Researcher: The binder covers a largely hydrophobic sheet surface on the target, along with an exposed strand edge and a few charged residues at the rim. The target is an AraC-type arabinose-binding/dimerisation domain-containing protein from a Nitrospinota bacterium, possibly just one domain of it.

Its sequence is: MITFIDTGACEWKTLGEGLGEAAEVVNRSLCGAKQIRASLRWLGAGERFEAEPLSGGHQLIYVMEGSGTVVLGEKEYEVGPGAGLYLGPGEGEALRGPDGSGGPLKAFHLIGEPQ

The starting minibinder, 69 residues long, is: QNYTLVQYKNTVIKISEDDETGEIDIERFKLSEKIIEKLKNDEEYRKAFEKSAKELGITDDDILVVLKL

This is the structural model for those sequences.
């Protein structure tokens, strides 16, 4: 069976002050995924998300809409729609929403881990 | 293989898991609103789309990433 996930119908949650909103869109419960889970992340001005390093995991962050900043170690990169970031084992990053103009940063965040 | 289609506006992300190799294939499609509506609402179209898209060359996709776990 091919599962179709309409992200507009997913349950969106506010994650706390300054942490934006998220909806889990891929997991075992929603579509039978075994080694992956994914969320949409919605960050307004001044909001942030940290992709914590995973020792055995891989992460993909793909910007679908809006603008923001990716912080990798000591460097910062401005990102917009179409920007992609791969994080291998032990790698993490911080993602910040826009500085005031433009819409909220909307990103797809996928984690793949061996079971 | 497990397949999932994740829709956001005109973008559909196709995620495939291969249980034997541990490989995860992530592809992006930019599709018309009509095709997206059919994918959302018609299970038989979803089944046919996977097979027919490959056979008919219906694609505007980019391979985003192939992960080995």
């Amino acid at each position: 069976m091919i599962t179709f996930i309409d992200t507009g119908a997913c349950e969106w949650k506010t994650l706390g002050e300054g942490l934006g909103e998220a909806a889990e869109v891929v997991n075992r419960s929603l579509c039978g995924a075994k080694q992956i889970r994914a969320s949409l992340r919605w960050l307004g001005a001044g909001e942030r998300f940290e992709a914590e390093p995973l020792s055995g995991g891989h992460q993909l962050i793909y910007v679908m809409e809006g603008s923001g900043t990716v912080v990798l170690g000591e460097k910062e990169y401005e990102v917009g729609p179409g920007a992609g970031l791969y994080l291998g084992p032990g790698e993490g990053e911080a993602l910040r929403g826009p500085d005031g103009s433009g819409g909220p940063l909307k990103a797809f965040h996928l984690i793949g881990e061996p079971q | 293989q497990n397949y999932t289609l994740v829709q956001y506006k005109n973008t559909v992300i196709k995620i495939s898991e291969d249980d034997e190799t541990g490989e995860i294939d992530i592809e992006r499609f930019k599709l018309s609103e009509k095709i997206i509506e059919k994918l959302k609402n018609d299970e038989e179209y979803r089944k046919a789309f996977e097979k027919s898209a490959k056979e008919l060359g219906i694609t505007d996709d980019d391979i985003l990433v192939v992960l080995k776990l």

How do they fit together?

Modeller: Every structure and outcome here is computed, with each verdict resting on a predicted interface and none on a measurement. The binder's first strand pairs with the target's edge strand, backbone to backbone. Its other strands lie across target Ile36, Leu60, Tyr62, Phe108 and Leu110, while its helices cover target Ile2 and Phe4.

Researcher: Take a variant with lysine in place of Glu17 and methionine in place of Leu69. Binder Glu17, on the second strand, hydrogen-bonds to the backbone of target Lys34 and Gln35. The terminal Leu69 rests against target Gln35, His58 and Gly112 through Pro114.

Modeller: Computed binding goes down sharply, and the binder has no reliable placement. Lysine may lose those hydrogen bonds and repel target Lys34, but the two swaps cannot be judged separately.

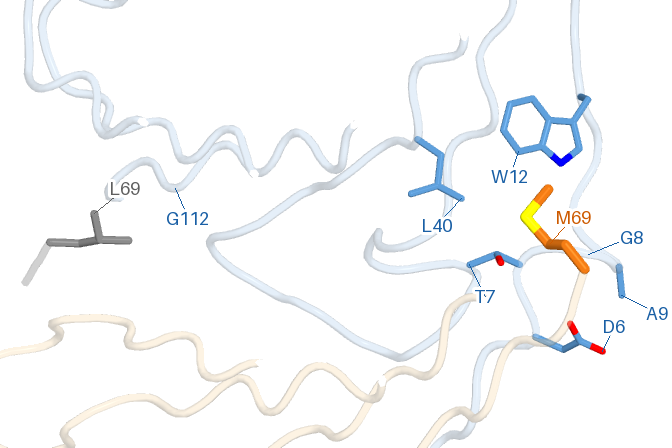
Methionine in place of Leu69, overlaid on the earlier pose, with the old side chain gray, the new one orange and target residues including Trp12, Leu40 and Gly112 blue. Dashes in these pictures mark polar contacts in a single prediction; some don't hold up in repeat predictions, and the text doesn't count them.

Researcher: What about glutamate in place of Ile26, which reaches from the binder's third strand to target Leu60 and Leu110?

Modeller: That comes out far behind in the prediction, with the docking uncertain. Burying a charge against two leucines probably strips away its water without supplying a polar partner.

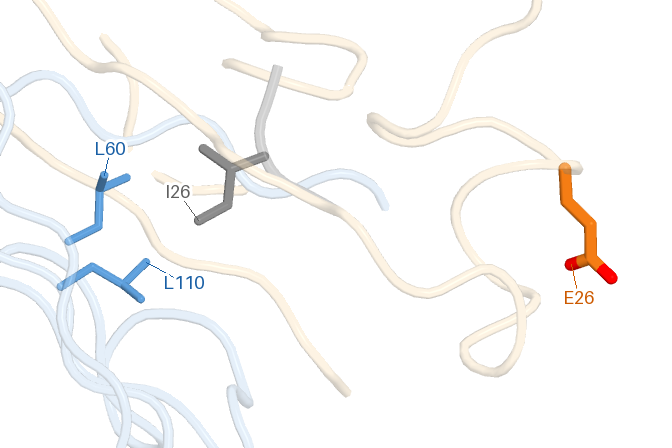
Glutamate in place of Ile26, overlaid on the earlier pose, with target Leu60 and Leu110.

Researcher: And phenylalanine in place of Tyr8? This first-strand tyrosine touches target Met64, Glu65 and Lys106, and hydrogen-bonds to that glutamate.

Modeller: Computed binding goes down a long way, and no dependable complex emerges. Only the hydroxyl is removed, which suggests that a polar group matters beside this charged patch.

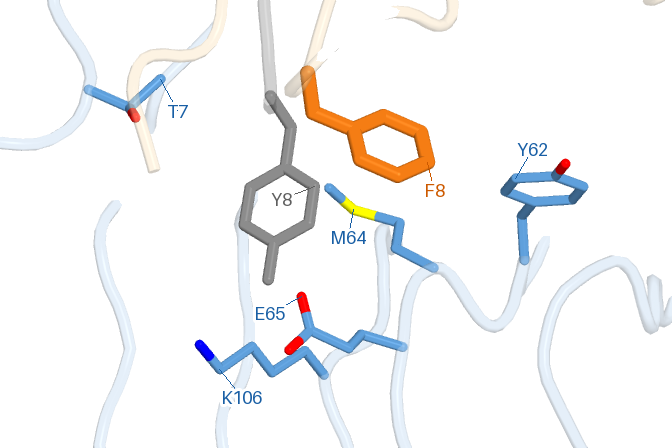
Phenylalanine in place of Tyr8, with target Met64, Glu65 and Lys106.

Researcher: On the same strand, binder Val6 touches target Val25. What does tryptophan in place of Val6 do?

Modeller: It comes out about level in the prediction. The ring keeps target Val25, reaches Ile5, Leu40, Met64 and Phe108, and hydrogen-bonds to Thr7. There seems to be room for it, but extra contacts do not automatically make a better design, and valine stays.

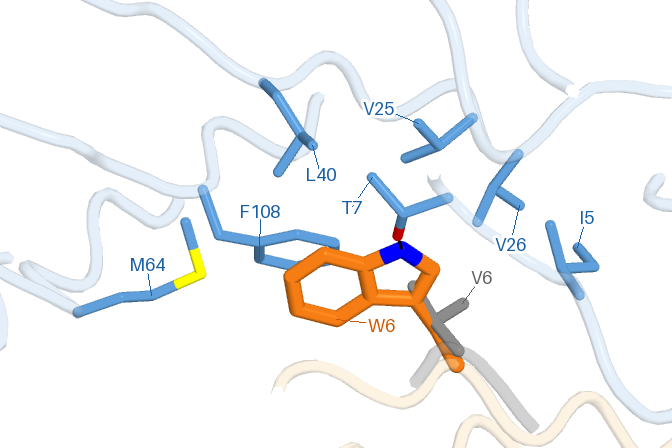
Tryptophan in place of Val6, with target Ile5, Thr7, Val25, Leu40, Met64 and Phe108.

Researcher: How about glutamate in place of Asp19, a binder loop residue that lies against target Lys34 and forms a salt bridge with it?

Modeller: Computed binding is essentially unchanged. Glutamate gives up the packing but keeps the salt bridge, so charge probably matters more than length here.

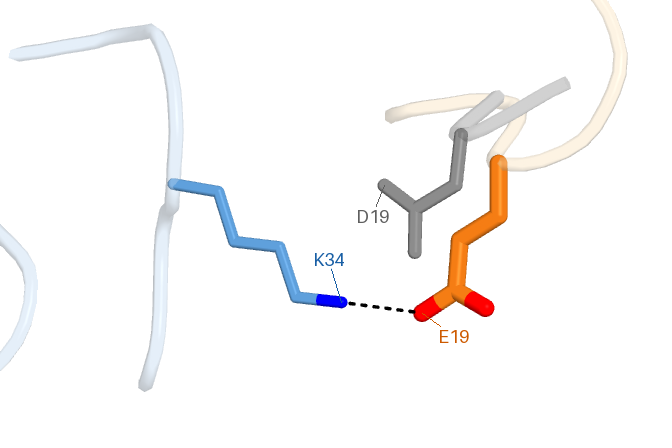
Glutamate in place of Asp19, with target Lys34.

Researcher: Besides its hydrogen bonds, binder Glu17 contacts target Ala33 and Ile36. What happens with tryptophan in place of Glu17?

Modeller: The prediction is roughly a tie. Tryptophan lies against target Cys31, Ala33 and Ile36, but the glutamate's hydrogen bonds disappear, as does the salt bridge from binder Asp19. New packing may offset the lost polar contacts.

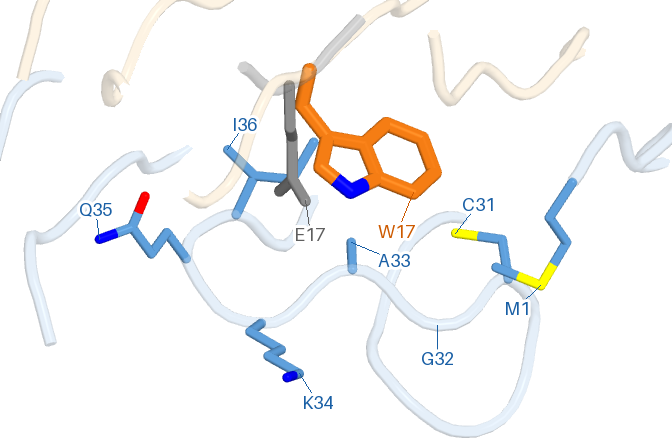
Tryptophan in place of Glu17, with target Cys31, Ala33, Lys34 and Ile36.

Researcher: Consider histidine in place of Leu5 together with valine in place of Ile36. Binder Leu5 pairs its backbone with target Thr3 and Ile5 and leans on Phe4. The binder's own Ile36, in its first helix, only grazes that phenylalanine.

Modeller: The pair comes out far behind in the prediction, without a trustworthy arrangement. A more polar residue on the pairing strand is the likelier culprit, though neither swap is isolated. The starting design remains the current lead.

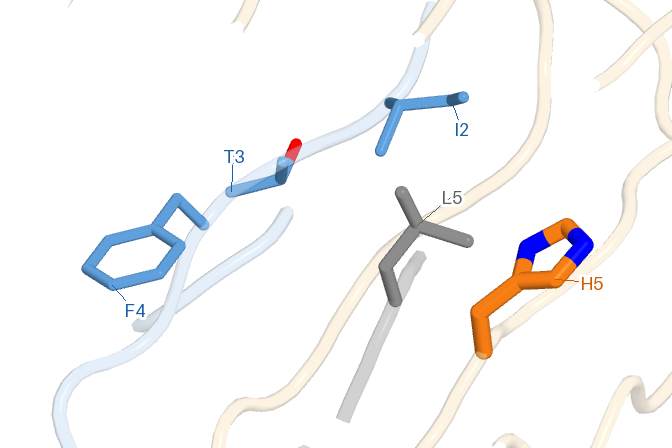
Histidine in place of Leu5, with target Ile2, Thr3 and Phe4.

Researcher: What about histidine in place of Ala53, in a binder loop that makes no consistent contact with the target?

Modeller: Computed binding goes up substantially, and this variant becomes the current lead. Histidine finds no lasting contact either, and binder Arg28 loses its hydrogen bond to target Tyr62. The contacts do not explain the gain.

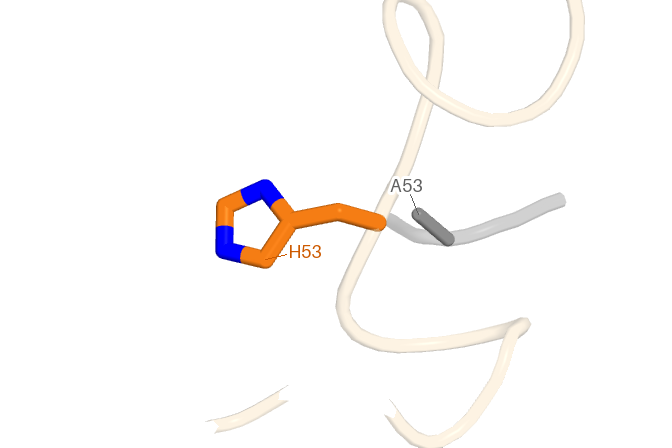
Histidine in place of Ala53, with no target residue near enough to draw.

Researcher: With His53 carried forward, how does glutamate in place of Lys38 fare? That lysine is in the binder's first helix and has no regular partner on the target.

Modeller: It falls far behind in the prediction, and the binder's position becomes uncertain. No lost contact of the lysine accounts for this. Reversing the charge might disturb the binder's own helix, but that is conjecture.

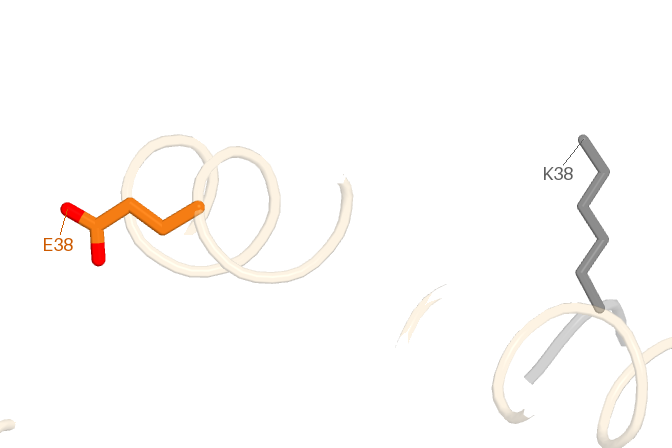
Glutamate in place of Lys38, overlaid on the earlier pose, with no target residue close enough to show.

Researcher: Binder Asn2, early in the first strand, hydrogen-bonds to the backbone of target Gly32. What of isoleucine in place of Asn2?

Modeller: Computed binding holds about steady, so the current lead stays. Isoleucine nestles against target Gly32 and Lys34, while binder Ile15 loses touch with target Ile36 and Leu110. Gains and losses across the interface plausibly cancel.

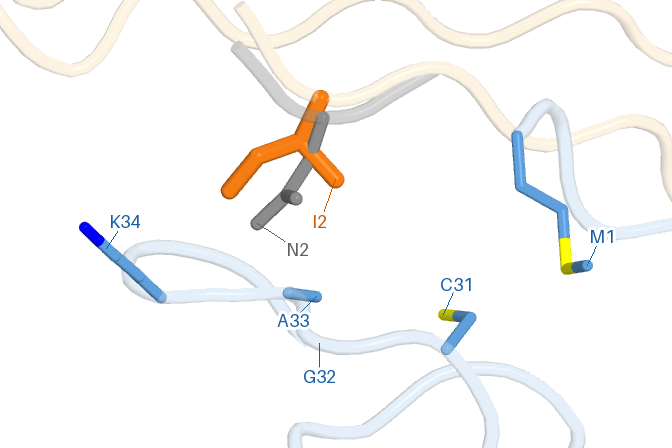
Isoleucine in place of Asn2, with target Gly32 and Lys34.

Researcher: And isoleucine in place of Asn2 combined with glutamine in place of Glu27? The asparagine has that same bond to target Gly32, while Glu27, on the binder's third strand, has no persistent target contact.

Modeller: This variant comes out ahead in the prediction, and both swaps join His53 in the current lead. Isoleucine again meets target Gly32 and Lys34, and glutamine has no stable partner on the target. Since isoleucine alone is neutral, glutamine seems to contribute, by itself or in combination, though the contacts do not show how.

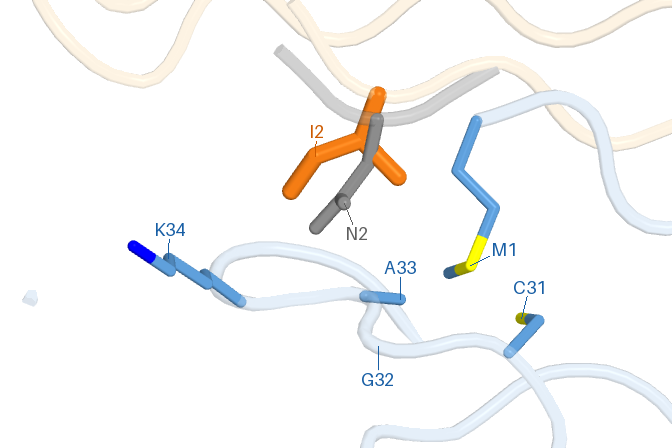
Isoleucine in place of Asn2 in the paired variant, with target Gly32 and Lys34.

Researcher: What does asparagine in place of Lys40 do? From the binder's first helix, the lysine lies on target Phe4 and forms a salt bridge with Asp6.

Modeller: Computed binding goes down steeply, leaving no credible docking. Asparagine is short and neutral, so it probably replaces neither the lysine's long carbon chain against the ring nor its charged tip.

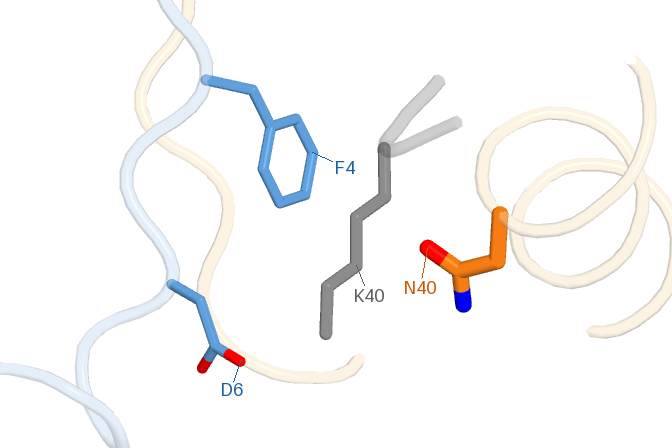
Asparagine in place of Lys40, overlaid on the earlier pose, with target Phe4 and Asp6.

Researcher: On the binder's fourth strand, Leu64 touches target Leu60 and Tyr62. How does methionine in place of Leu64 compare?

Modeller: It comes out behind in the prediction. Methionine keeps no steady hold on the target, and neighbouring binder Val65 loses target Leu60. Leucine's branched shape may fit here better than a flexible chain, even though both are hydrophobic.

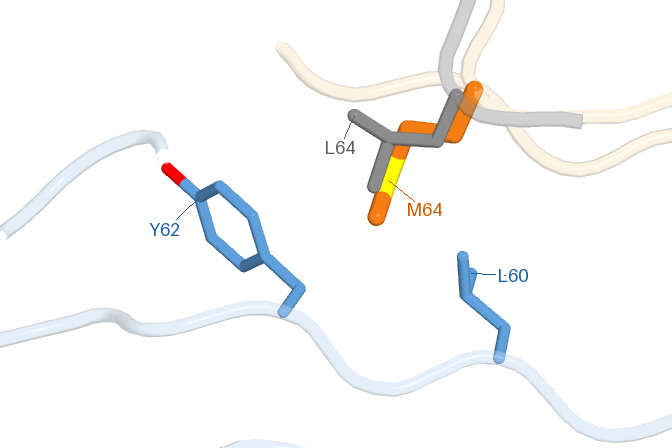
Methionine in place of Leu64, with target Leu60 and Tyr62.

Researcher: Further along that strand, what about serine in place of Leu67, which sits against target His58 and Tyr86?

Modeller: Computed binding goes down by a wide margin. Serine merely brushes target Leu60, and binder Leu64 comes away from target Leu60 and Tyr62. A small polar residue probably cannot cover the two rings, and the loosening seems to spread along the strand.

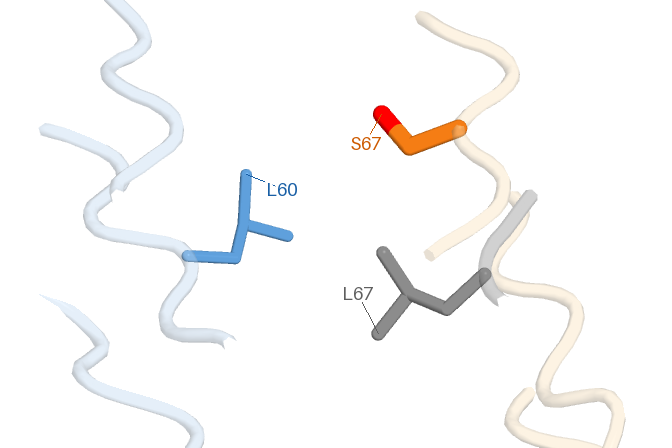
Serine in place of Leu67, with the old binder overlaid on the new pose and target Leu60 shown.

Researcher: What happens with glutamine in place of Leu5? In the current lead, this leucine contacts target Ile2 and Phe4 while its backbone pairs with the edge strand.

Modeller: The variant lands far behind in the prediction, with no well-defined placement. Glutamine could make the same backbone bonds, so the likely loss is hydrophobic packing. That would also fit the earlier variant containing histidine here.

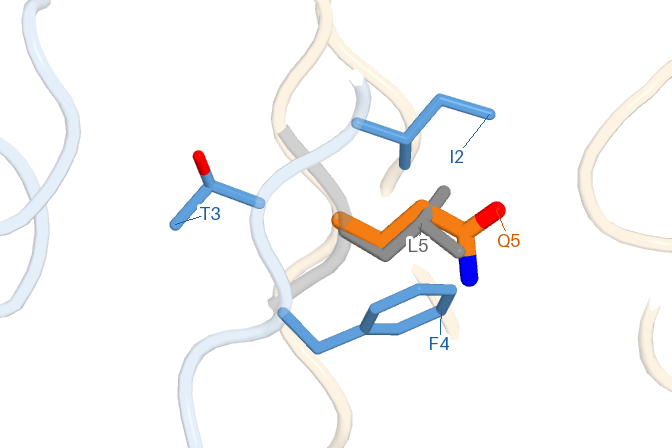
Glutamine in place of Leu5, with target Ile2, Thr3 and Phe4.

Researcher: And aspartate in place of Tyr8? The binder's tyrosine now touches target Met64 and hydrogen-bonds to Glu65 and Lys106.

Modeller: Computed binding goes up, and Asp8 enters the current lead. It keeps contact with target Met64, hydrogen-bonds to Thr7 and forms a salt bridge with Lys106, apparently outweighing the like charge of nearby Glu65. Tyrosine and aspartate can both make polar bonds here and phenylalanine cannot, which suggests those bonds matter more than the ring.

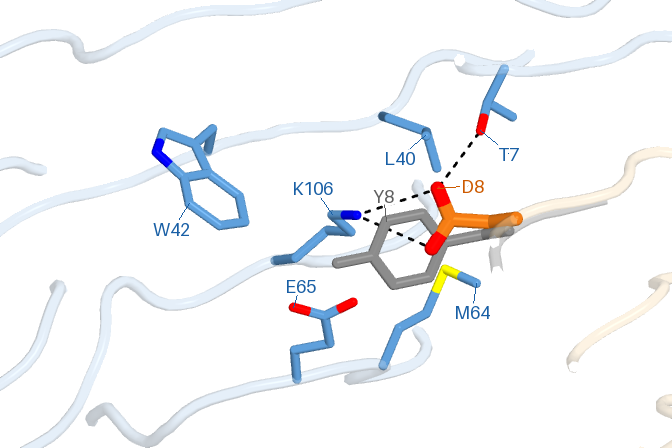
Aspartate in place of Tyr8, with target Thr7, Met64, Glu65 and Lys106.

Researcher: How about serine in place of Asp19, the binder loop residue that forms a salt bridge with target Lys34?

Modeller: In the prediction it comes out far behind, and the complex is uncertain. Since glutamate is tolerated here in the starting design, the missing negative charge is the likely cause. Some caution is due, because the variant with binder Trp17 loses this bridge and stays level.

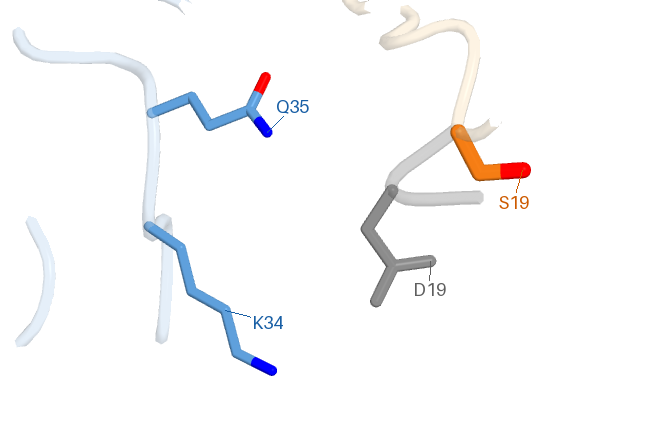
Serine in place of Asp19, with target Lys34 and Gln35.

Researcher: What about alanine in place of Leu67, where the binder still covers target His58 and Tyr86?

Modeller: Computed binding goes down heavily, and the binder cannot be placed with confidence. Nonpolar alanine and polar serine both fare badly, pointing to a need for leucine's bulk.

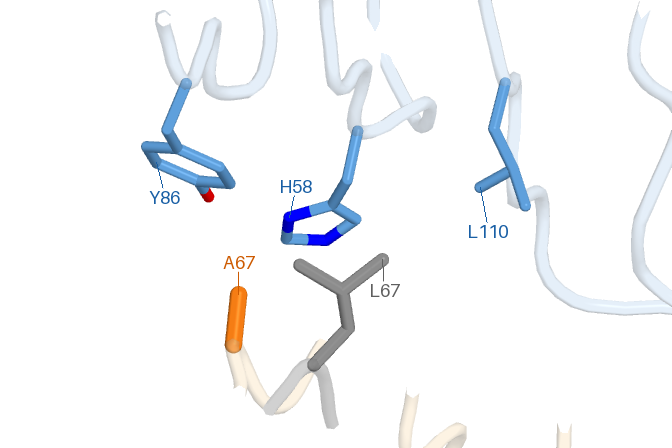
Alanine in place of Leu67, overlaid on the earlier pose, with target His58, Tyr86 and Leu110.

Researcher: Which design is best overall?

Modeller: The one with isoleucine in place of Asn2, aspartate in place of Tyr8, glutamine in place of Glu27 and histidine in place of Ala53. It comes out far ahead of the start in the prediction, with a confidently modelled interface.

Its sequence is: QIYTLVQDKNTVIKISEDDETGEIDIQRFKLSEKIIEKLKNDEEYRKAFEKSHKELGITDDDILVVLKL

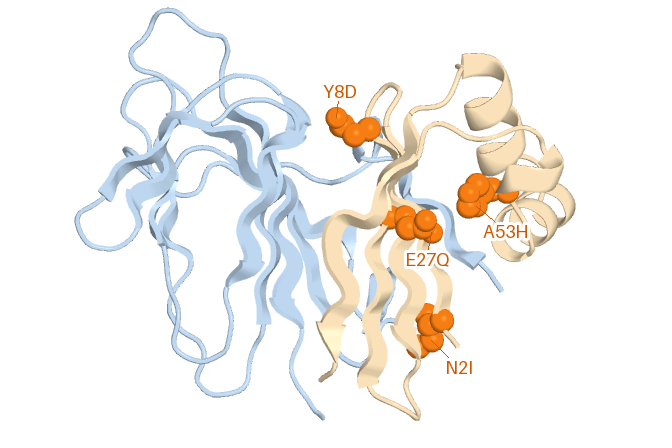
The whole final complex, with the target pale blue, the binder pale orange and side chains that differ from the start as orange spheres.

Researcher: So what does this target want from a binder?

Modeller: The predictions favor a strand that pairs with the target's edge from Thr3 to Thr7, supported by well-fitted hydrophobic side chains. That means binder Leu5 on target Ile2 and Phe4, binder Ile26 on target Leu60 and Leu110, binder Leu64 on target Leu60 and Tyr62, and binder Leu67 on target His58 and Tyr86.

Around the rim they favor complementary charges: binder Asp8 for target Lys106, an acidic residue at binder position 19 for target Lys34, and binder Lys40 for target Asp6. Binder positions 6 and 17 accept tryptophan without benefit. The predictions also prefer the binder's His53, Lys38 and Gln27, the last alongside its Ile2, for reasons the contacts leave open.

They argue against polar or charged residues at the hydrophobic sites, a small side chain at binder position 67, methionine at 64, a purely nonpolar ring at 8, and short neutral replacements at 19 and 40.